Student: Which surface of the target, a GAF domain-containing protein from Pseudomonadota, does this minibinder cover? Here are the sequences.

Target: MSRRALELFSEAADHVRSDFGPEKACRLVESALSDLIGFRLLTILRVEGTLVRRMHSSDPAGYSVGGTKDITADAWLRAMLDAGRPVVSETSEQVRERFPDHDAIFSLGCGAVLNVPVVSAGKTLGSLNLLHEAGQYSWEHALVARPFAMLLALAWTAR

Starting binder: SISEEDVEEIVRESLERAKNAGPEDKIKISDEFMDKLGKDYPEAPFFVQLALSFDFDPEDADIFVDLIRAYVREGQ

Structure prediction before any mutation:
Amino acid sequence: MSRRALELFSEAADHVRSDFGPEKACRLVESALSDLIGFRLLTILRVEGTLVRRMHSSDPAGYSVGGTKDITADAWLRAMLDAGRPVVSETSEQVRERFPDHDAIFSLGCGAVLNVPVVSAGKTLGSLNLLHEAGQYSWEHALVARPFAMLLALAWTAR
Amino acid sequence: SISEEDVEEIVRESLERAKNAGPEDKIKISDEFMDKLGKDYPEAPFFVQLALSFDFDPEDADIFVDLIRAYVREGQ
Repeated sequence: MSRRALELFSEAADHVRSDFGPEKACRLVESALSDLIGFRLLTILRVEGTLVRRMHSSDPAGYSVGGTKDITADAWLRAMLDAGRPVVSETSEQVRERFPDHDAIFSLGCGAVLNVPVVSAGKTLGSLNLLHEAGQYSWEHALVARPFAMLLALAWTAR
Repeated sequence: SISEEDVEEIVRESLERAKNAGPEDKIKISDEFMDKLGKDYPEAPFFVQLALSFDFDPEDADIFVDLIRAYVREGQ
């Protein structure tokens, strides 16, 4: 844990300092979280006015880059973004209750979701989202993912 | 503005408060320090959250201050 954390720490410091672009940050986050916690799907959304736009997808064929959702049309998405705090959906029942697209989630073999808002200075800039089989996520995983959401915030507000 | 010595103290205090906290509470502790530091040191919340997420010892706070110094200097 501490050696891997130190490696990520050093990589993050180097990238934020000199060459950090939004797309490179997304690729770093995907690679790190694949190693640290695992997922069947990772997506990264950015708030653009009343829409979120998918900036990154670990499965672009199934969940294409550039797709949008209307924030004002999805009460759960709006509430999650407004709160600015991680949400852990541990079971298929929670996923069904919370996500209008739960059938698409289930078709991936998934039944658990982490939503980790990308926050800077009290403002939600986007969301880091991980999907996995039911029972695979807990608050420990949200805790591990949180610094990577903050890395995205740095990349999107830096320079 | 907040000095580098003040940042080290804030990080150390965050790690001390988190020592026996569960993961959800560690996120809340991190949010509190994001409100304090995020405007003057936009990189500090990342390093504080990283330290909390991986249970770094409060005595190792100087490592995080060194990284924050690198970003403060770059921002000048």

Tutor: A largely helical face, with hydrophobic target residues such as F9, L143, M150 and L154 alongside the charged R17 and R146. The binder meets it with its second, third and fourth helices. All structures and binding outcomes here come from computation, not experiment. We compare each mutant with the template, the best design so far.

Student: Binder L50, in the third helix, rests against target F9. With L50→F, is the complex predicted to be more or less stable?

Tutor: More stable, so this mutant becomes the template. F50 keeps F9 and also reaches target P147. The larger ring probably fills the hydrophobic space between them more fully.

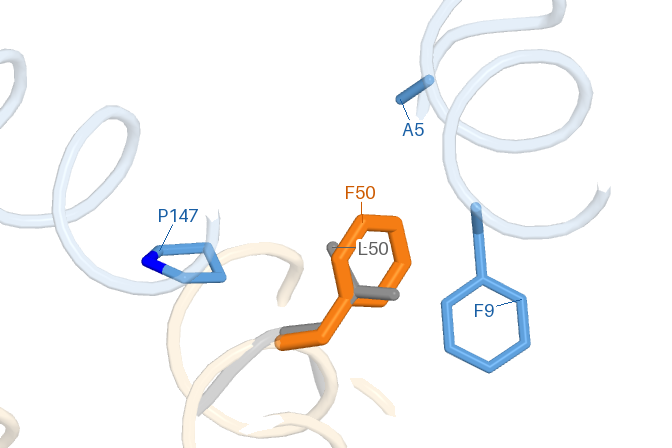
L50→F with target A5, F9 and P147; in the close-ups, the old side chain is gray, the new one orange and the target blue. Here and below, any dashes link polar atoms that lie close in one sampled model; a bond that most other predictions lack is treated as absent in the text.

Student: Binder E24, in the second helix, lies against target W139. Is E24→K expected to bind better or worse?

Tutor: Neither, about the same, and the template stays. K24 also lies against W139, which suggests that the side chain's carbon stretch matters more than its charge.

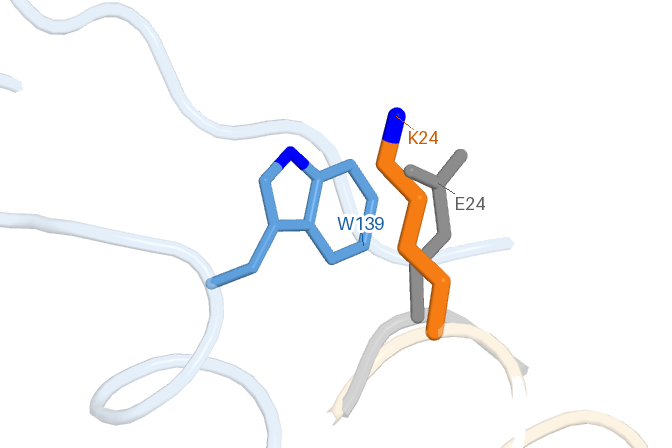
E24→K beside target W139.

Student: Binder F47, in the third helix, touches target F9 and A13. Is F47→A a predicted downgrade?

Tutor: Yes, a downgrade. Alanine makes no consistent contact with the target, and likely leaves a hydrophobic gap where the ring was.

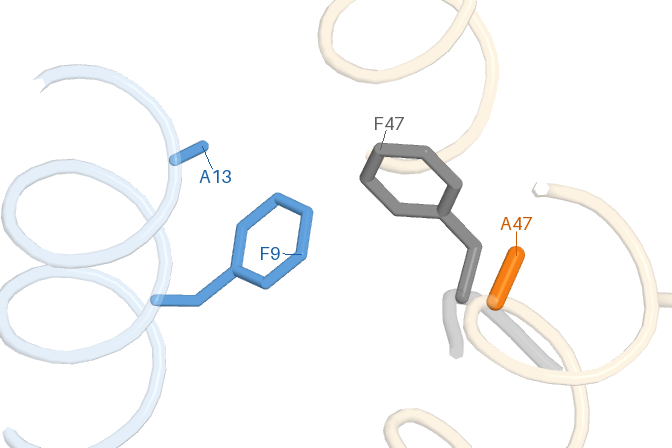
F47→A with target F9 and A13.

Student: Nearby, binder Q49 hydrogen-bonds to target R146 and sits against P147 and M150. How do you assess Q49→N?

Tutor: It is predicted to underperform the template. N49 retains only P147, while binder S30 and the I27 backbone bond to R146 instead. Being one carbon shorter, asparagine seems to fit less well.

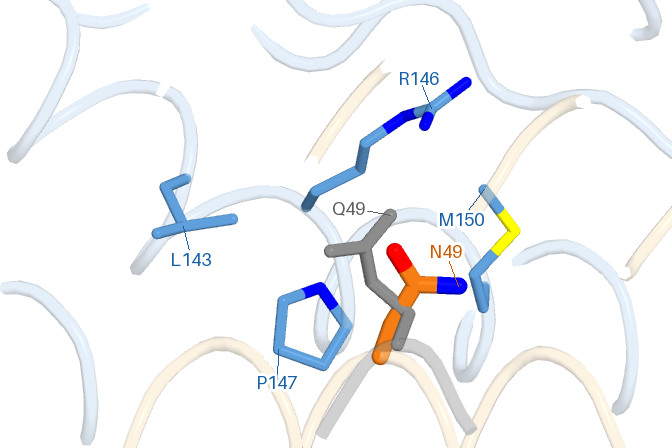
Q49→N with target L143, R146, P147 and M150.

Student: Binder P42, in the loop before the third helix, just grazes target L154. What does P42→G do to the modelled stability of the complex?

Tutor: It falls sharply, and no reliable binding arrangement emerges. So faint a contact cannot explain that. Proline may hold the loop in a shape that flexible glycine cannot maintain.

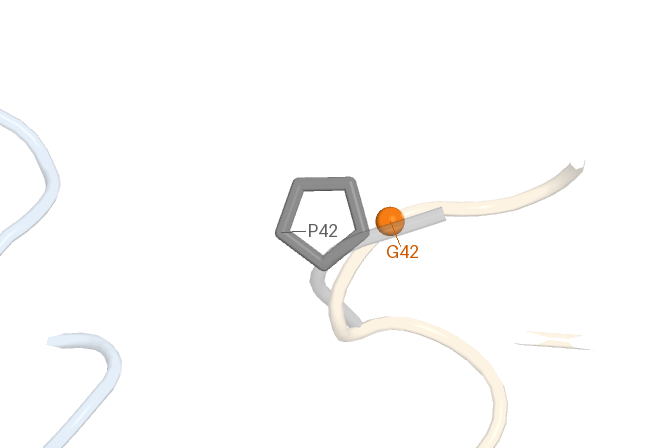
P42→G, with no target residue close enough to be drawn.

Student: Binder F54, at the end of the third helix, nestles among target M1, A5, L36 and V144. Should F54→S bind better or worse?

Tutor: Far worse, by prediction, and the binder cannot be placed with confidence. A small polar serine presumably leaves that hydrophobic pocket unfilled.

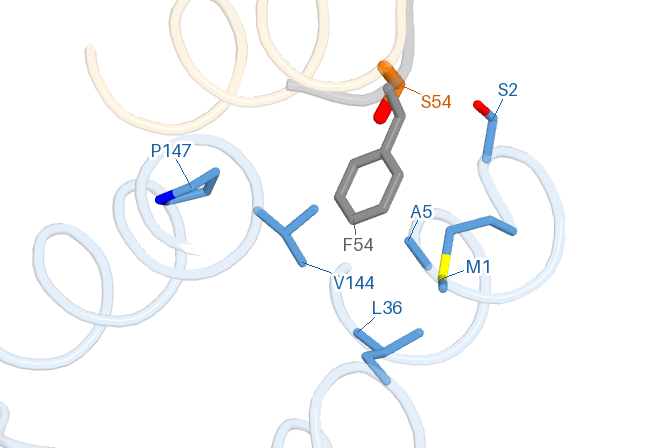
F54→S with target M1, S2, A5, L36, V144 and P147.

Student: Binder S30, in the second helix, brushes target R146 and M150. Would S30→Q count as a downgrade?

Tutor: Yes, the prediction is worse. Q30 hydrogen-bonds to R146, as does the binder's I27 backbone, but Q49 loses its own bond there. The larger side chain may disturb an arrangement that already suits the arginine.

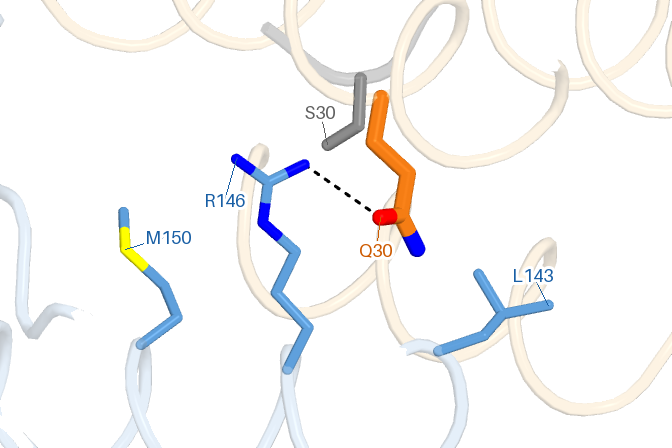
S30→Q with target L143, R146 and M150.

Student: Binder S53, in the third helix, hydrogen-bonds to the backbone of target L143 and touches P147. How does S53→H compare?

Tutor: It is expected to underperform badly, with no trustworthy model of the complex. The helices approach closely here, so a ring probably cannot fit where the small hydroxyl reaches the backbone.

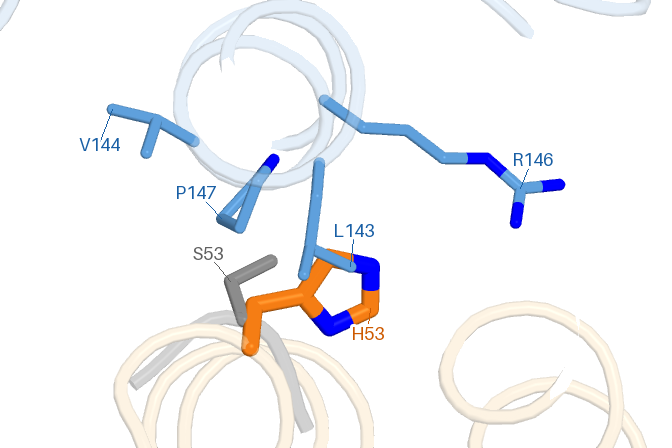
S53→H with target L143, V144, R146 and P147.

Student: Binder P45, early in the third helix, only skims target M150. Does P45→A make the complex more or less stable?

Tutor: About equally stable in the prediction, so we keep the template. Alanine skims M150 too. Target R146 trades its bond with binder Q49 for one with S30, and binder P42 and F46 gain contacts. This proline's ring appears dispensable.

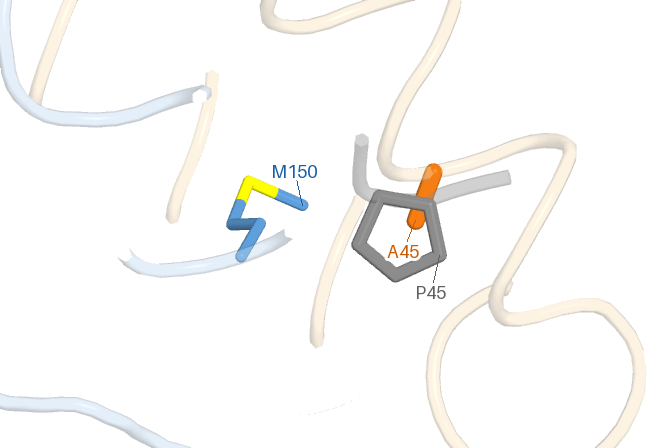
P45→A beside target M150.

Student: Binder D31, in the second helix, forms a salt bridge with target R146. Is D31→M predicted to bind better or worse?

Tutor: Better, and it joins F50 in the new template. The salt bridge goes, but M31 lies against R85 in a target loop, and binder S30 now touches and hydrogen-bonds to R146. Methionine's contact with the carbon chain of R85, together with that rearrangement, plausibly outweighs the lost charge pair.

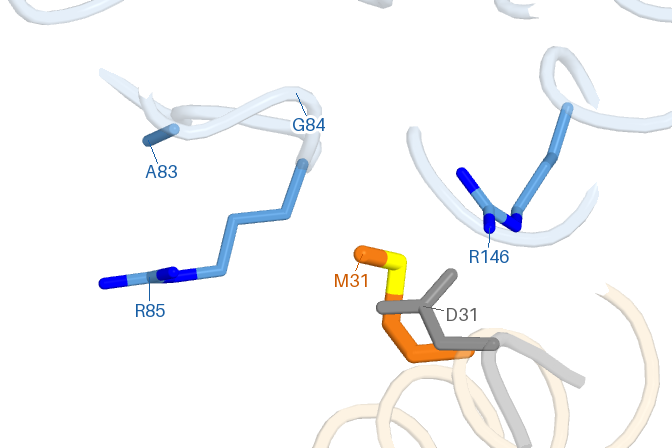
D31→M with target A83, G84, R85 and R146.

Student: Binder E43, at the start of the third helix, touches target L154 and forms a salt bridge with R159. Is E43→Q a step down?

Tutor: Yes, a predicted step down. Q43 keeps L154 and adds target V16, but loses the salt bridge. With the two side chains so similar in shape, the missing charge is the likely cause.

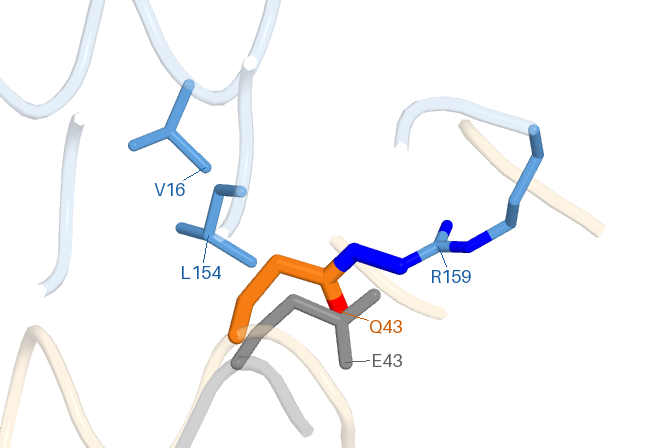
E43→Q with target V16, L154 and R159.

Student: Binder F64, in the fourth helix, leans on target F9. How does F64→V measure up?

Tutor: It probably underperforms the template. Valine has no lasting contact with the target. Although hydrophobic, it seems too short to help enclose F9.

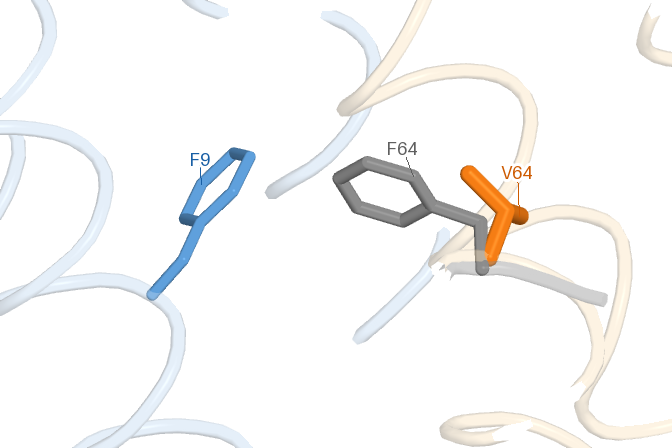
F64→V beside target F9.

Student: In the template carrying M31, binder F47 touches just target F9. Is the complex more or less stable with F47→A in this setting?

Tutor: Much less stable, as computed. Alanine scarcely reaches F9, and binder Y71 loses contact with target V16. The ring may support neighboring binder residues as well as covering F9.

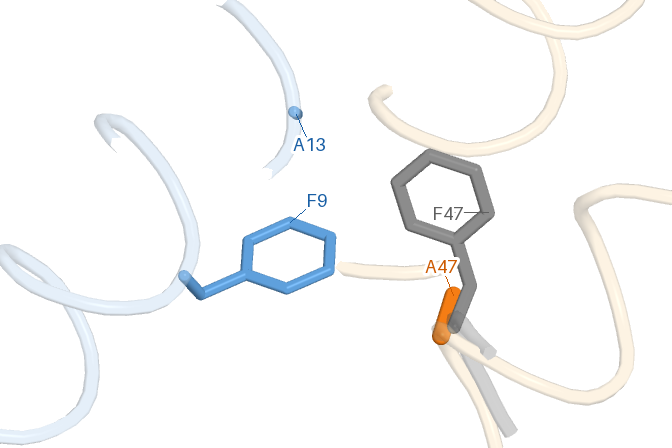
F47→A in the M31 template, with target F9 and A13.

Student: Binder Q49 still bonds to target R146 and touches P147 and M150. Would Q49→N bind better or worse than this template?

Tutor: Far worse is the prediction. Yet N49 keeps the hydrogen bond, along with P147 and M150, so losing that bond cannot explain both asparagine mutants. In both, the residue stops lying snugly against R146, which suggests that glutamine's length matters.

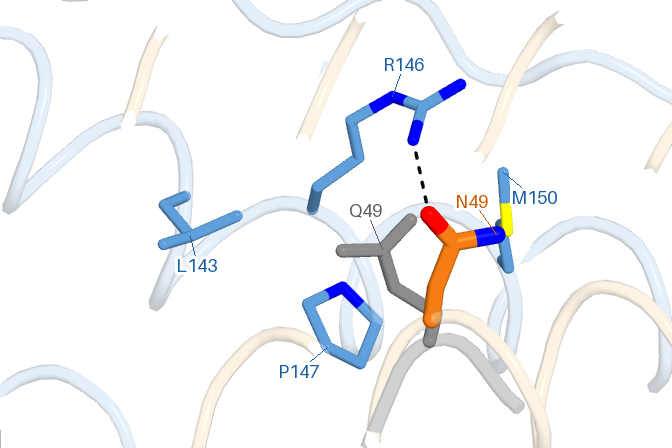
Q49→N in the M31 template, with target L143, R146, P147 and M150.

Student: Binder S30 now sits against target R146 and hydrogen-bonds to it. Should S30→N be considered a downgrade?

Tutor: Yes, it is predicted to be one. N30 keeps the bond but not the close fit, and binder M34 and P45 lose contact with target M150. Like glutamine, asparagine may be too bulky here.

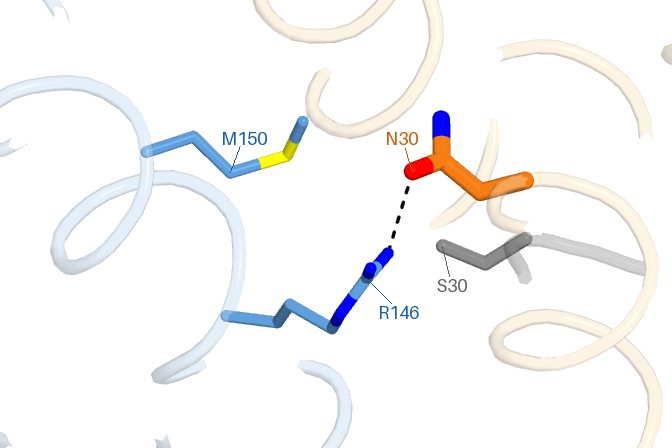
S30→N with target R146 and M150.

Student: Binder L67, in the fourth helix, also touches target F9. What is your assessment of L67→E?

Tutor: It likely falls short of the template. E67 still touches F9 and gains a salt bridge with target R17. Placing a charge beside that hydrophobic ring probably costs more than the bridge returns.

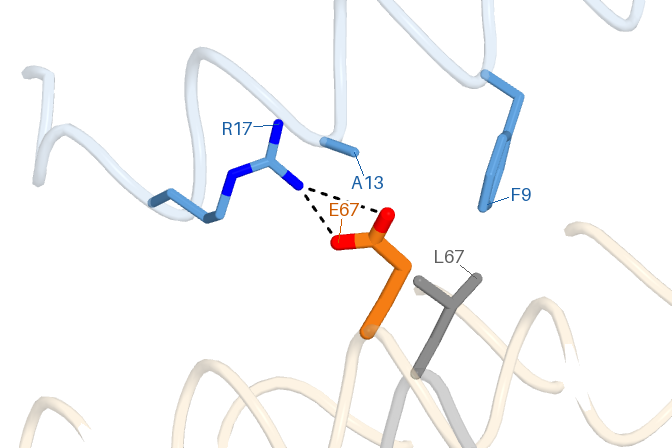
L67→E with target F9, A13 and R17.

Student: Binder D40, at the end of the second helix, has no regular contact with the target. Does D40→N leave the complex more or less stable?

Tutor: Far less stable, according to the prediction. N40 has no regular contact either, so direct contacts do not explain it. The charge might help organize the binder itself, but that is speculation.

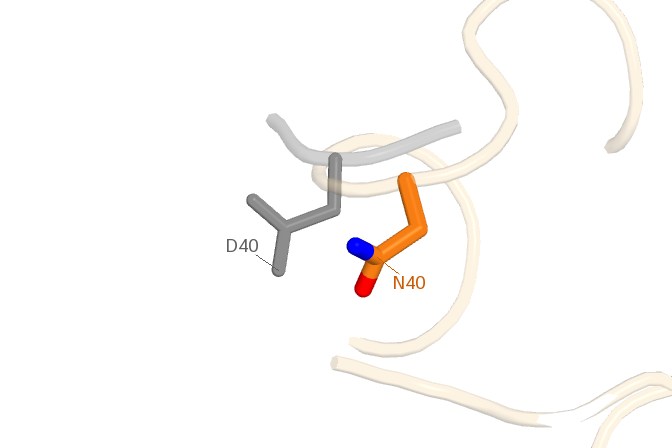
D40→N, with no target residue near enough to be drawn.

Student: Which design comes out best overall?

Tutor: The one carrying L50→F + D31→M. It is predicted to bind far better than the starting design, and its interface is modelled with confidence.

Final binder: SISEEDVEEIVRESLERAKNAGPEDKIKISMEFMDKLGKDYPEAPFFVQFALSFDFDPEDADIFVDLIRAYVREGQ

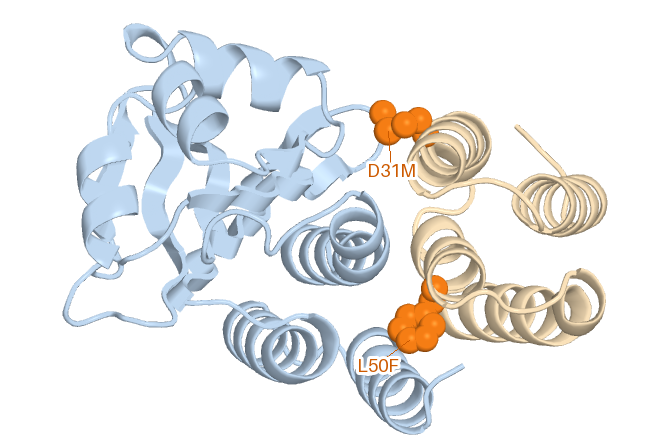
The whole final complex, with the target pale blue, the binder pale orange and the side chains that differ from the start as orange spheres.

Student: So what does this target want from a binder?

Tutor: The predictions favor large hydrophobic side chains around target F9: phenylalanine at binder positions 47, 50 and 64, and leucine at 67. They also favor binder F54 in the pocket by target L36 and V144. Binder F46 spans the patch around target M150, L151 and L154, though no mutant tests it.

Polar positions need the right size: binder S53 against the target's L143 backbone, and binder S30 and Q49 at target R146. Binder position 43 prefers a negative charge facing target R159, while position 31 does better with methionine against target R85 than with aspartate. Binder positions 24 and 45 tolerate the substitutions tried.

The predictions argue against shrinking the aromatic residues, enlarging those serines, shortening Q49 or putting a charge beside target F9. They also favor keeping binder P42 and D40, despite their having little or no contact with the target.